# Ranking antibody Fv variants against an ASCH domain-containing protein

The target is an ASCH domain-containing protein: MNHIVYLDHKANELENLKSGEKTMIIRGAMGRRTPYGEVSVGDILYFIENKGDGLIKGAAEVKEVFNSGKLTKEESAELIEKHQDKLMLDTGLLKRFSGKRYIELFTITNFEVLEPFAFDRSKYPKMDDWLLVEDMETIKAQKT

Starting Fv, with each chain numbered sequentially: VH: QVQLQESGPGLVKPSETLSLTCTVSGFSLKVGTIHWVRQAPGKGLEWLGVIYKSGIAYYNTPFTSRLTISVDTSKNQFSLKLSSVTAADTAVYYCARKYQQALAHWGQGTLVTVSS VL: EIVLTQSPDFQSVTPKEKVTITCRASQSISDDLHWYQQKPDQSPKLLIKHASTLESGIPSRFSGSGSGTDFTLTINSLEAEDAATYYCQQSDDYLRTFGQGTKLEIK

Structure prediction before any mutation:
């Protein structure tokens, strides 16, 4: 399975991946929302910045998946702080995820800088920040 | 290319504060972090701590009351202060850059001797 | 605190021999274990990260294996320049710890 994963450019998430500082991706919500339970070891993540030029610029393989059970606010904050060495969250992202009831942590390996390419988002009706993609060739856009 | 250089006073008197600086080049302080490690003469390596961009610092447990790690991005410098030093704090002090969770790049180290 | 225990503490070795150094963790640390070489009066040098991934520029005679609690560093055909102290180090916890070290000497 492939995934398109939006990273926060203000928090330098993509730069943290490129530099080797960040080796873990977080998602979290008050309920079990995508990608909860939908990511497997060996899946490929394709990275794009949320306020960038709309181009995919990096990829990595999922090495480990953690989906939490329902967490208290205190348990959620403790889990995130324990993994901050791998997550490298800034103050804003730390506040955003601390206290979410369901946390997903994805350890990645083999991060690779890609030649930037566009993709066809028209098949995805929502402005979600995590897209499930069976075949990347079906959504690749030609360079214009 | 990544380069790190520790600097400090060399000699510190007991009960005073040890102050060290790690000067960094070849990577961005916006995303990069520096870890501090020390080695007493003839002894093993001891991890001291790190400060992250979020403002959260992690210190090795024995040092939580005496150790302060800080960063000055305008000078491309990381700093370490260890208060109330004793002879047990005599060591070579290293700064090192984390890469994929390992300490991949090390400074040359600076010896600090605590003596009357 | 995660304690790393290396074995042996010291070993006198002959060139071209196979050398094995072990590191045992007090609890499971997955593959979050790294190996360093330190020669006299030098800074530590990263050899292997995540138990088995050889760092760029490190000779292929070095290899690592293991996961969980038991880890091994192997030097397949020792060279004289490999005389050094070797440390394992874990990053499973934000509180990093090192093993006590293994000193290799020639003959």
């Amino acid at each position: 399975m492939n995934h398109i994963v939006y990273l926060d450019h203000k928090a330098n998430e993509l730069e943290n991946l490129k530099s080797g500082e960040k080796t873990m991706i977080i998602r979290g919500a008050m309920g079990r929302r995508t990608p909860y339970g939908e990511v497997s070891v060996g899946d490929i993540l394709y990275f794009i910045e949320n306020k960038g030029d709309g181009l995919i610029k990096g990829a990595a393989e999922v090495k480990e998946v953690f989906n939490s059970g329902k967490l208290t606010k205190e348990e959620s904050a403790e889990l995130i702080e324990k993994h901050q060495d791998k997550l490298m969250l800034d103050t804003g992202l730390l506040k955003r995820f601390s206290g979410k009831r369901y946390i997903e942590l994805f350890t990645i390996t083999n991060f690779e800088v890609l030649e930037p390419f566009a993709f066809d988002r028209s098949k995805y009706p929502k402005m979600d920040d995590w897209l499930l993609v069976e075949d990347m060739e079906t959504i690749k856009a030609q360079k214009t | 290319q990544v380069q790190l250089q520790e600097s400090g006073p060399g000699l510190v008197k007991p009960s005073e504060t040890l102050s060290l600086t790690c000067t960094v080049s070849g990577f961005s302080l916006k995303v990069g972090t520096i870890h501090w490690v020390r080695q007493a003469p003839g002894k093993g390596l001891e991890w001291l701590g790190v400060i992250y961009k979020s403002g959260i610092a992690y210190y090795n447990t024995p040092f939580t009351s005496r150790l302060t790690i800080s960063v000055d991005t305008s000078k491309n410098q990381f700093s370490l202060k260890l208060s109330s030093v004793t002879a047990a704090d005599t060591a070579v002090y290293y700064c090192a850059r984390k890469y994929q969770q390992a300490l991949a790049h090390w400074g040359q180290g600076t010896l600090v001797t605590v003596s009357s | 605190e995660i304690v790393l225990t290396q074995s042996p503490d010291f070993q006198s070795v002959t060139p071209k021999e196979k050398v094995t150094i072990t590191c045992r963790a007090s609890q499971s640390i997955s593959d979050d274990l790294h190996w360093y070489q330190q020669k006299p009066d030098q800074s530590p040098k990263l050899l292997i990260k995540h138990a088995s991934t050889l760092e760029s520029g490190i000779p292929s005679r070095f290899s690592g294996s293991g996961s969980g609690t038991d880890f091994t560093l192997t030097i397949n055909s020792l060279e004289a320049e490999d005389a050094a102290t070797y440390y394992c180090q874990q990053s499973d916890d934000y509180l990093r710890t090192f093993g006590q070290g293994t000193k290799l000497e020639i003959k």

Every structure and every effect on binding described here comes from a computational prediction of the interface, not from a measurement.

1. The first edit is light R96N in CDR-L3, where the arginine forms a salt bridge with target D85. The variant ranks far lower than its parent, the starting design. It has no reliably predicted binding pose, so there are no new contacts to read. Asparagine is short and neutral, and the likely problem is the loss of a charged partner for the D85 carboxylate.

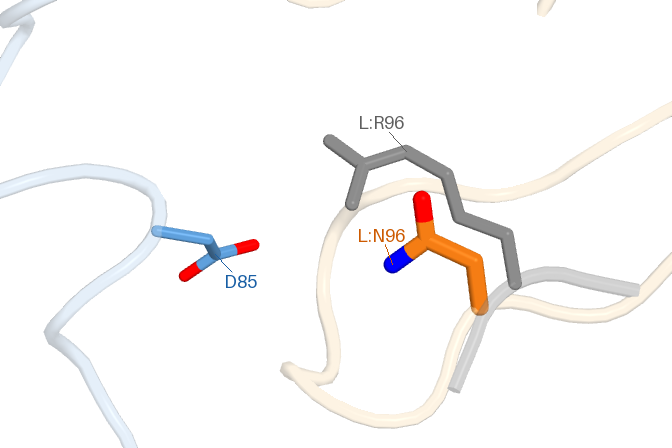
Light R96N beside target D85, with the old side chain in gray, the new one in orange and target residues in blue. The close-ups each come from a single predicted structure, whose polar contacts are dashed; the text follows the consensus of the predictions, so the two can differ.

2. Light R96K replaces the same arginine, the partner of target D85, with another basic residue. The predicted effect is strongly negative. Again the Fv cannot be placed on the target with confidence. Positive charge alone seems insufficient: arginine reaches farther than lysine, and its flat guanidinium group suits the geometry of a carboxylate. The parent keeps its arginine.

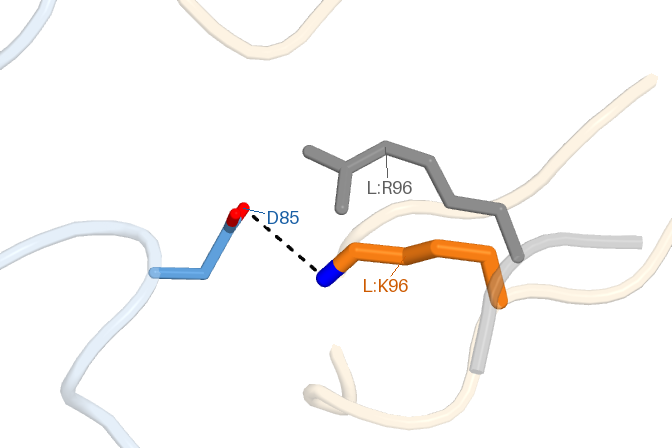
Light R96K, shown with target D85.

3. Heavy G32Y adds an aromatic side chain in CDR-H1, where the glycine only grazes target E21. Computed binding goes up, and this variant becomes the parent. The tyrosine rests against target S19 and E21, probably filling space that glycine leaves empty. Elsewhere, the light D92 backbone gains a hydrogen bond to target K86 and light Y94 meets target D85, while light D32 loses its salt bridge to K86.

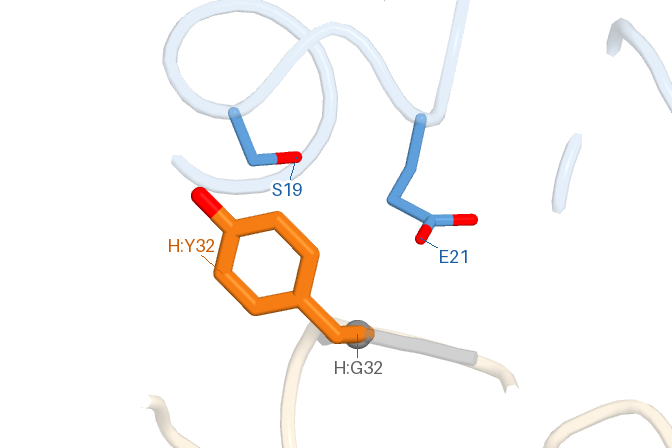
Heavy G32Y with target S19 and E21.

4. Light Y94H changes the CDR-L3 tyrosine that now lies against target D85. The variant ranks higher, and the edit is carried forward. Histidine sits against target E81 and K82, hydrogen bonds to the E81 backbone and makes a main-chain hydrogen bond with the backbone of K82. The smaller ring plausibly lets the loop fit this helix more closely. Light D32 and D92 also gain salt bridges to target K86, which may contribute.

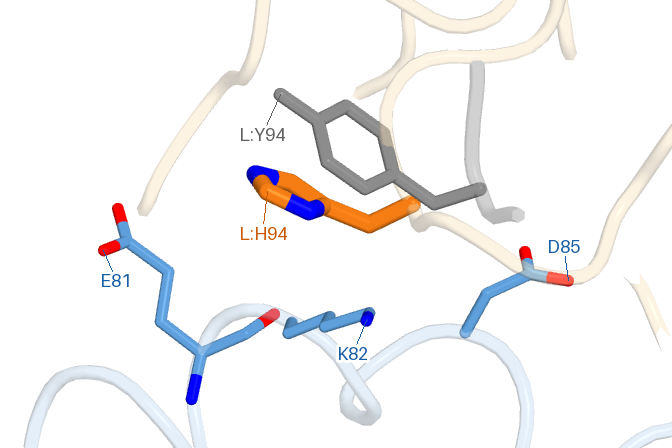
Light Y94H with target E81, K82 and D85.

5. Heavy Y52D puts an acid in CDR-H2, where the tyrosine lies across target Q84, D85 and M88 and hydrogen bonds to D85. This edit is expected to hurt, so the parent stands. Aspartate hydrogen bonds to Q84 but replaces none of the ring's packing, and the heavy T33 backbone loses its bond to target E21. Lost surface contact and a negative charge near D85 are both reasonable explanations.

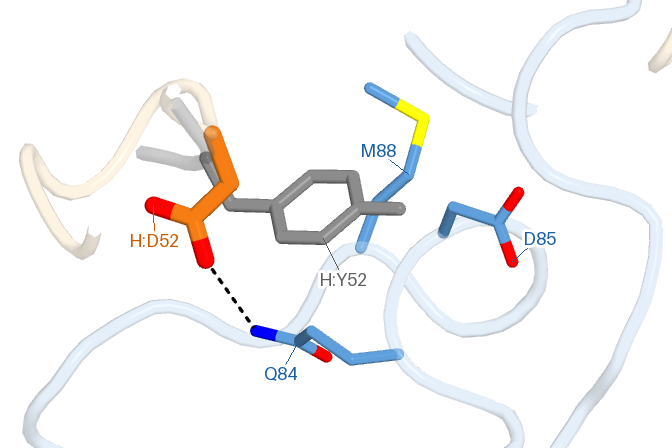
Heavy Y52D with target Q84, D85 and M88.

6. Heavy Y32K exchanges the ring resting on target S19 and E21 for a flexible, positive side chain. The ranking is essentially unchanged, and tyrosine stays. Lysine lies along target E15 and E21, with its backbone hydrogen bonded to E21, but forms no salt bridge with either acid. Heavy K98 meanwhile loses its salt bridge to E21. The position apparently does not need an aromatic ring to make useful contact.

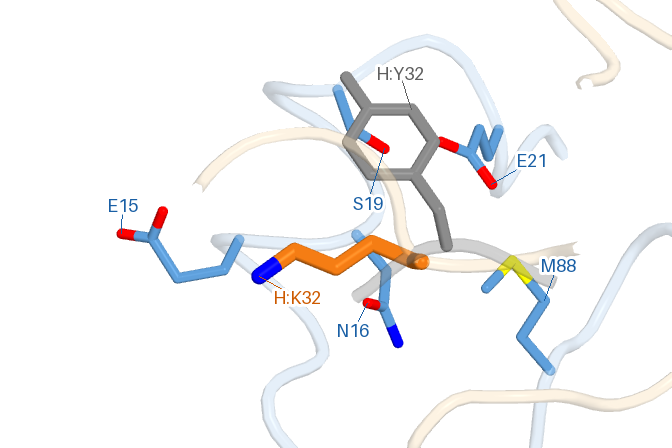
Heavy Y32K among target E15, N16, S19, E21 and M88.

7. Heavy V31R lengthens a CDR-H1 residue that leans on target E15. Computed binding goes down, and the edit is dropped. Although pairing with the glutamate looks plausible, arginine finds no lasting contact with the target. Its neighbors suffer too: heavy Y32 comes away from target S19 and E21, and the heavy T33 backbone loses its bond to E21. The long side chain probably disturbs how the loop sits.

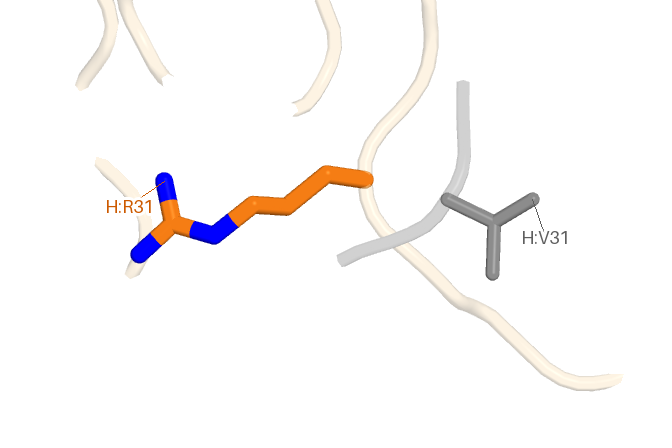
Heavy V31R with the old binder overlaid on the new pose, and no target residue near enough to draw.

8. Heavy Y52R puts a positive charge in place of the tyrosine that covers target Q84, D85 and M88 and hydrogen bonds to D85. The variant ranks far below the parent and is set aside. Arginine does form a salt bridge with D85 and still touches Q84, but the M88 contact disappears, as does the bond from light H94 to the target E81 backbone. With aspartate also ranking lower, the inference is that neither charge substitutes for a ring that reaches the methionine.

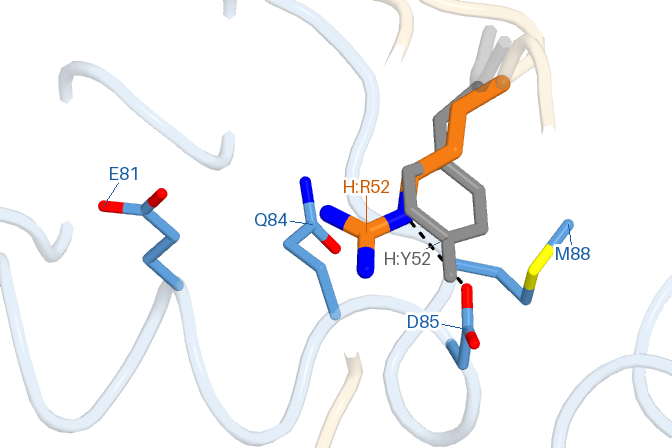
Heavy Y52R with target E81, Q84, D85 and M88.

9. Heavy T33S removes a methyl group from a CDR-H1 residue that hydrogen bonds to target E21 through its backbone and side chain. The predicted effect is positive, making this the new parent. Serine keeps those bonds, and the gains appear next door: heavy Y32 adds contact with target E15 and N16 and a backbone hydrogen bond to E21. Less bulk may let the loop settle closer, outweighing losses that include the heavy V31 contact with E15 and the heavy K98 salt bridge to E21.

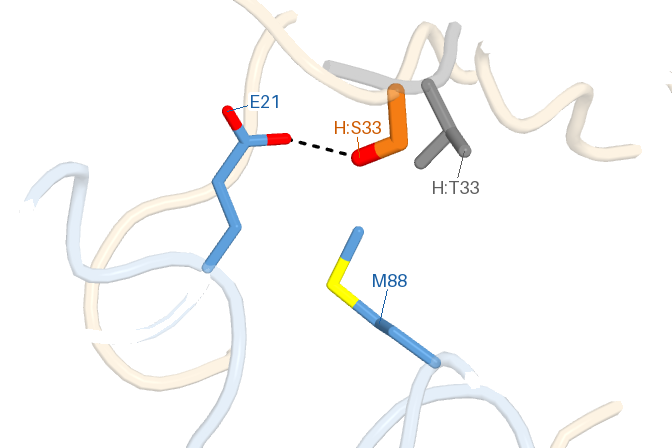
Heavy T33S with target E21 and M88.

10. Light H50W enlarges a CDR-L2 residue that only brushes target K63. Computed binding holds about level, so histidine is retained. Tryptophan makes the same marginal contact, which suggests that this position is too peripheral for a larger ring to bury much surface.

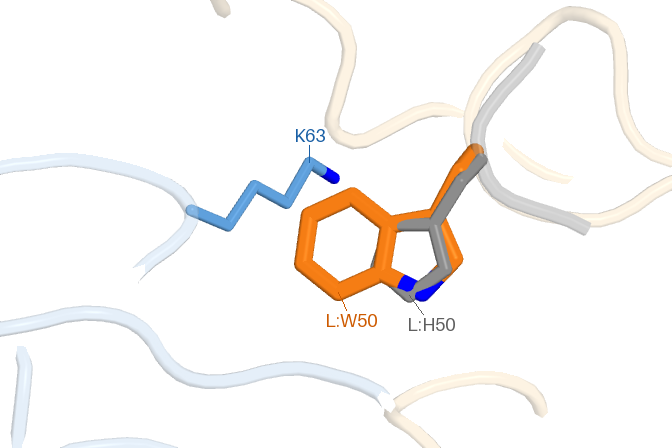
Light H50W near target K63.

11. This variant combines heavy L29G in CDR-H1 with heavy L103F in CDR-H3. Neither leucine is in consistent contact with the target. The pair ranks higher, and both edits enter the parent. The new residues make no steady contact either, and heavy Q101 loses its packing against target T23, so the contacts do not explain the gain. A change in loop shape or internal packing is possible, but neither edit can be credited alone.

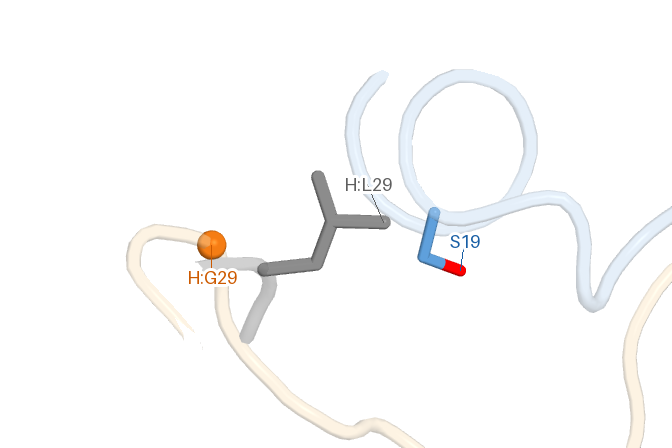
Heavy L29G, shown with target S19.

12. Heavy Y99F and Q100Y alter adjacent CDR-H3 residues. In the parent, Y99 lies against target S19 and G20, and the Q100 backbone hydrogen bonds to the backbone of G20. Together the edits have a neutral predicted effect, and neither is kept. Phenylalanine preserves the packing without a hydroxyl, while the new tyrosine retains the backbone bond and adds contact with target G20 and T23. The ring at 99 and the main chain at 100 probably supply what matters in both versions.

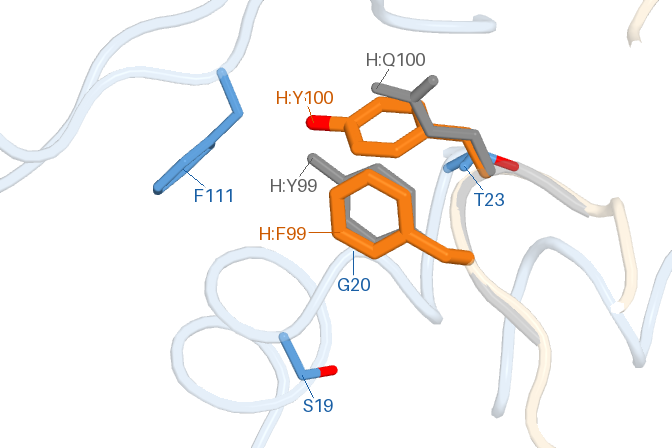
Heavy Y99F and Q100Y with target S19, G20, T23 and F111.

13. Light D92L removes the charge from a CDR-L3 aspartate that, in the current parent, forms a salt bridge with target K82. The variant ranks about even with the parent, which stays in place. Leucine packs against that same lysine, and heavy Q101 regains its packing on target T23. Nonpolar contact along the lysine's carbon chain may offset the lost ion pair.

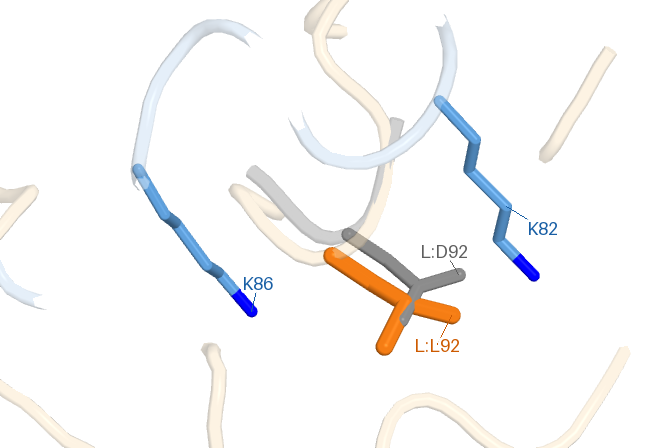
Light D92L with target K82 and K86.

14. Light D31Y replaces the CDR-L1 aspartate paired with target K63. The edit is expected neither to help nor to hurt, and it is not carried forward. Tyrosine has no persistent target contact, so the salt bridge goes without replacement. That bridge likely contributes little, as is common for ion pairs exposed to water.

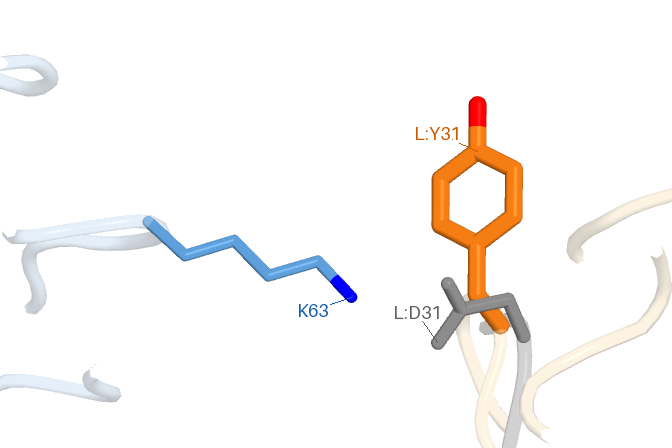
Light D31Y with target K63.

15. Heavy S33N puts an amide where serine hydrogen bonds to target E21 through its hydroxyl and backbone. Computed binding falls sharply, and serine stays. Asparagine still bonds to E21 and also touches target M88, but the backbone bond is gone, and heavy Y32 loses contact with target E15, N16 and S19. Since serine also outranks threonine, the likely lesson is that extra bulk here keeps CDR-H1 from seating well.

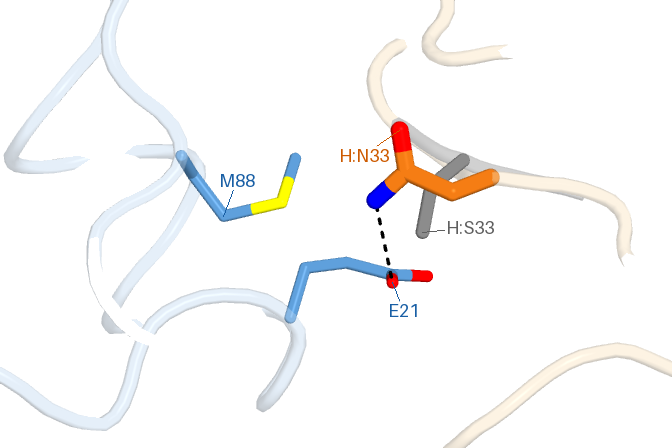
Heavy S33N with target E21 and M88.

16. Heavy Y32N shrinks the residue that now spreads over target E15, N16 and S19 and bonds to E21 through its backbone. The ranking hardly moves, leaving the parent unchanged. Asparagine keeps the backbone bond and trades the packing for side-chain hydrogen bonds to S19 and E21. Taken with the glycine and lysine variants, this suggests that the position benefits from a side chain that engages the target, with several chemistries able to serve.

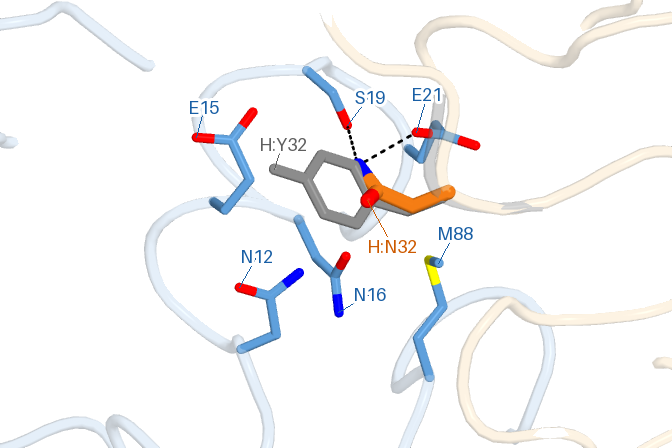
Heavy Y32N among target N12, E15, N16, S19, E21 and M88.

The best design overall is variant 11, which carries heavy L29G, G32Y, T33S and L103F together with light Y94H. It ranks far higher than the starting design, and its interface is predicted with confidence.

Its sequence is: VH: QVQLQESGPGLVKPSETLSLTCTVSGFSGKVYSIHWVRQAPGKGLEWLGVIYKSGIAYYNTPFTSRLTISVDTSKNQFSLKLSSVTAADTAVYYCARKYQQAFAHWGQGTLVTVSS VL: EIVLTQSPDFQSVTPKEKVTITCRASQSISDDLHWYQQKPDQSPKLLIKHASTLESGIPSRFSGSGSGTDFTLTINSLEAEDAATYYCQQSDDHLRTFGQGTKLEIK

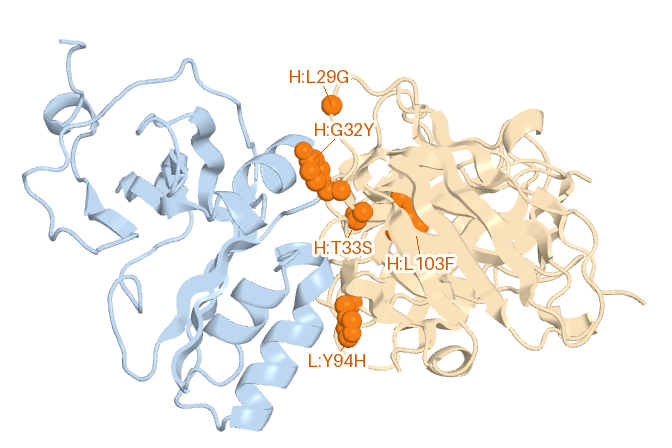
The whole final complex, with the target in pale blue, the binder in pale orange and the side chains that differ from the start as orange spheres.

The predictions favor a binder organized around two target acids, D85 and E21. At D85, they call for arginine at light 96 and tyrosine at heavy 52, whose ring also covers target M88. Heavy H35 and K98 bond to D85 as well, though no variant tests them. On the adjoining helical surface at target E81 and K82, histidine is preferred over tyrosine at light 94.

Around target E21, the predictions favor a closely seated CDR-H1, with a small serine at heavy 33 and a contacting side chain at heavy 32, where tyrosine, lysine and asparagine rank similarly. CDR-H3 meets target S19 and G20 with an aromatic ring at heavy 99 and the backbone of heavy 100. Heavy G29 and F103 are favored as a pair, for reasons the contacts do not reveal. Light 31, 50 and 92 each tolerate the replacement tried.

The edits to avoid, by these predictions, are lysine or asparagine at light 96, a charged residue at heavy 52, arginine at heavy 31 and added bulk at heavy 33. Complementary charge alone is a poor guide on this target, where side-chain shape and the fit of the loops appear to matter more.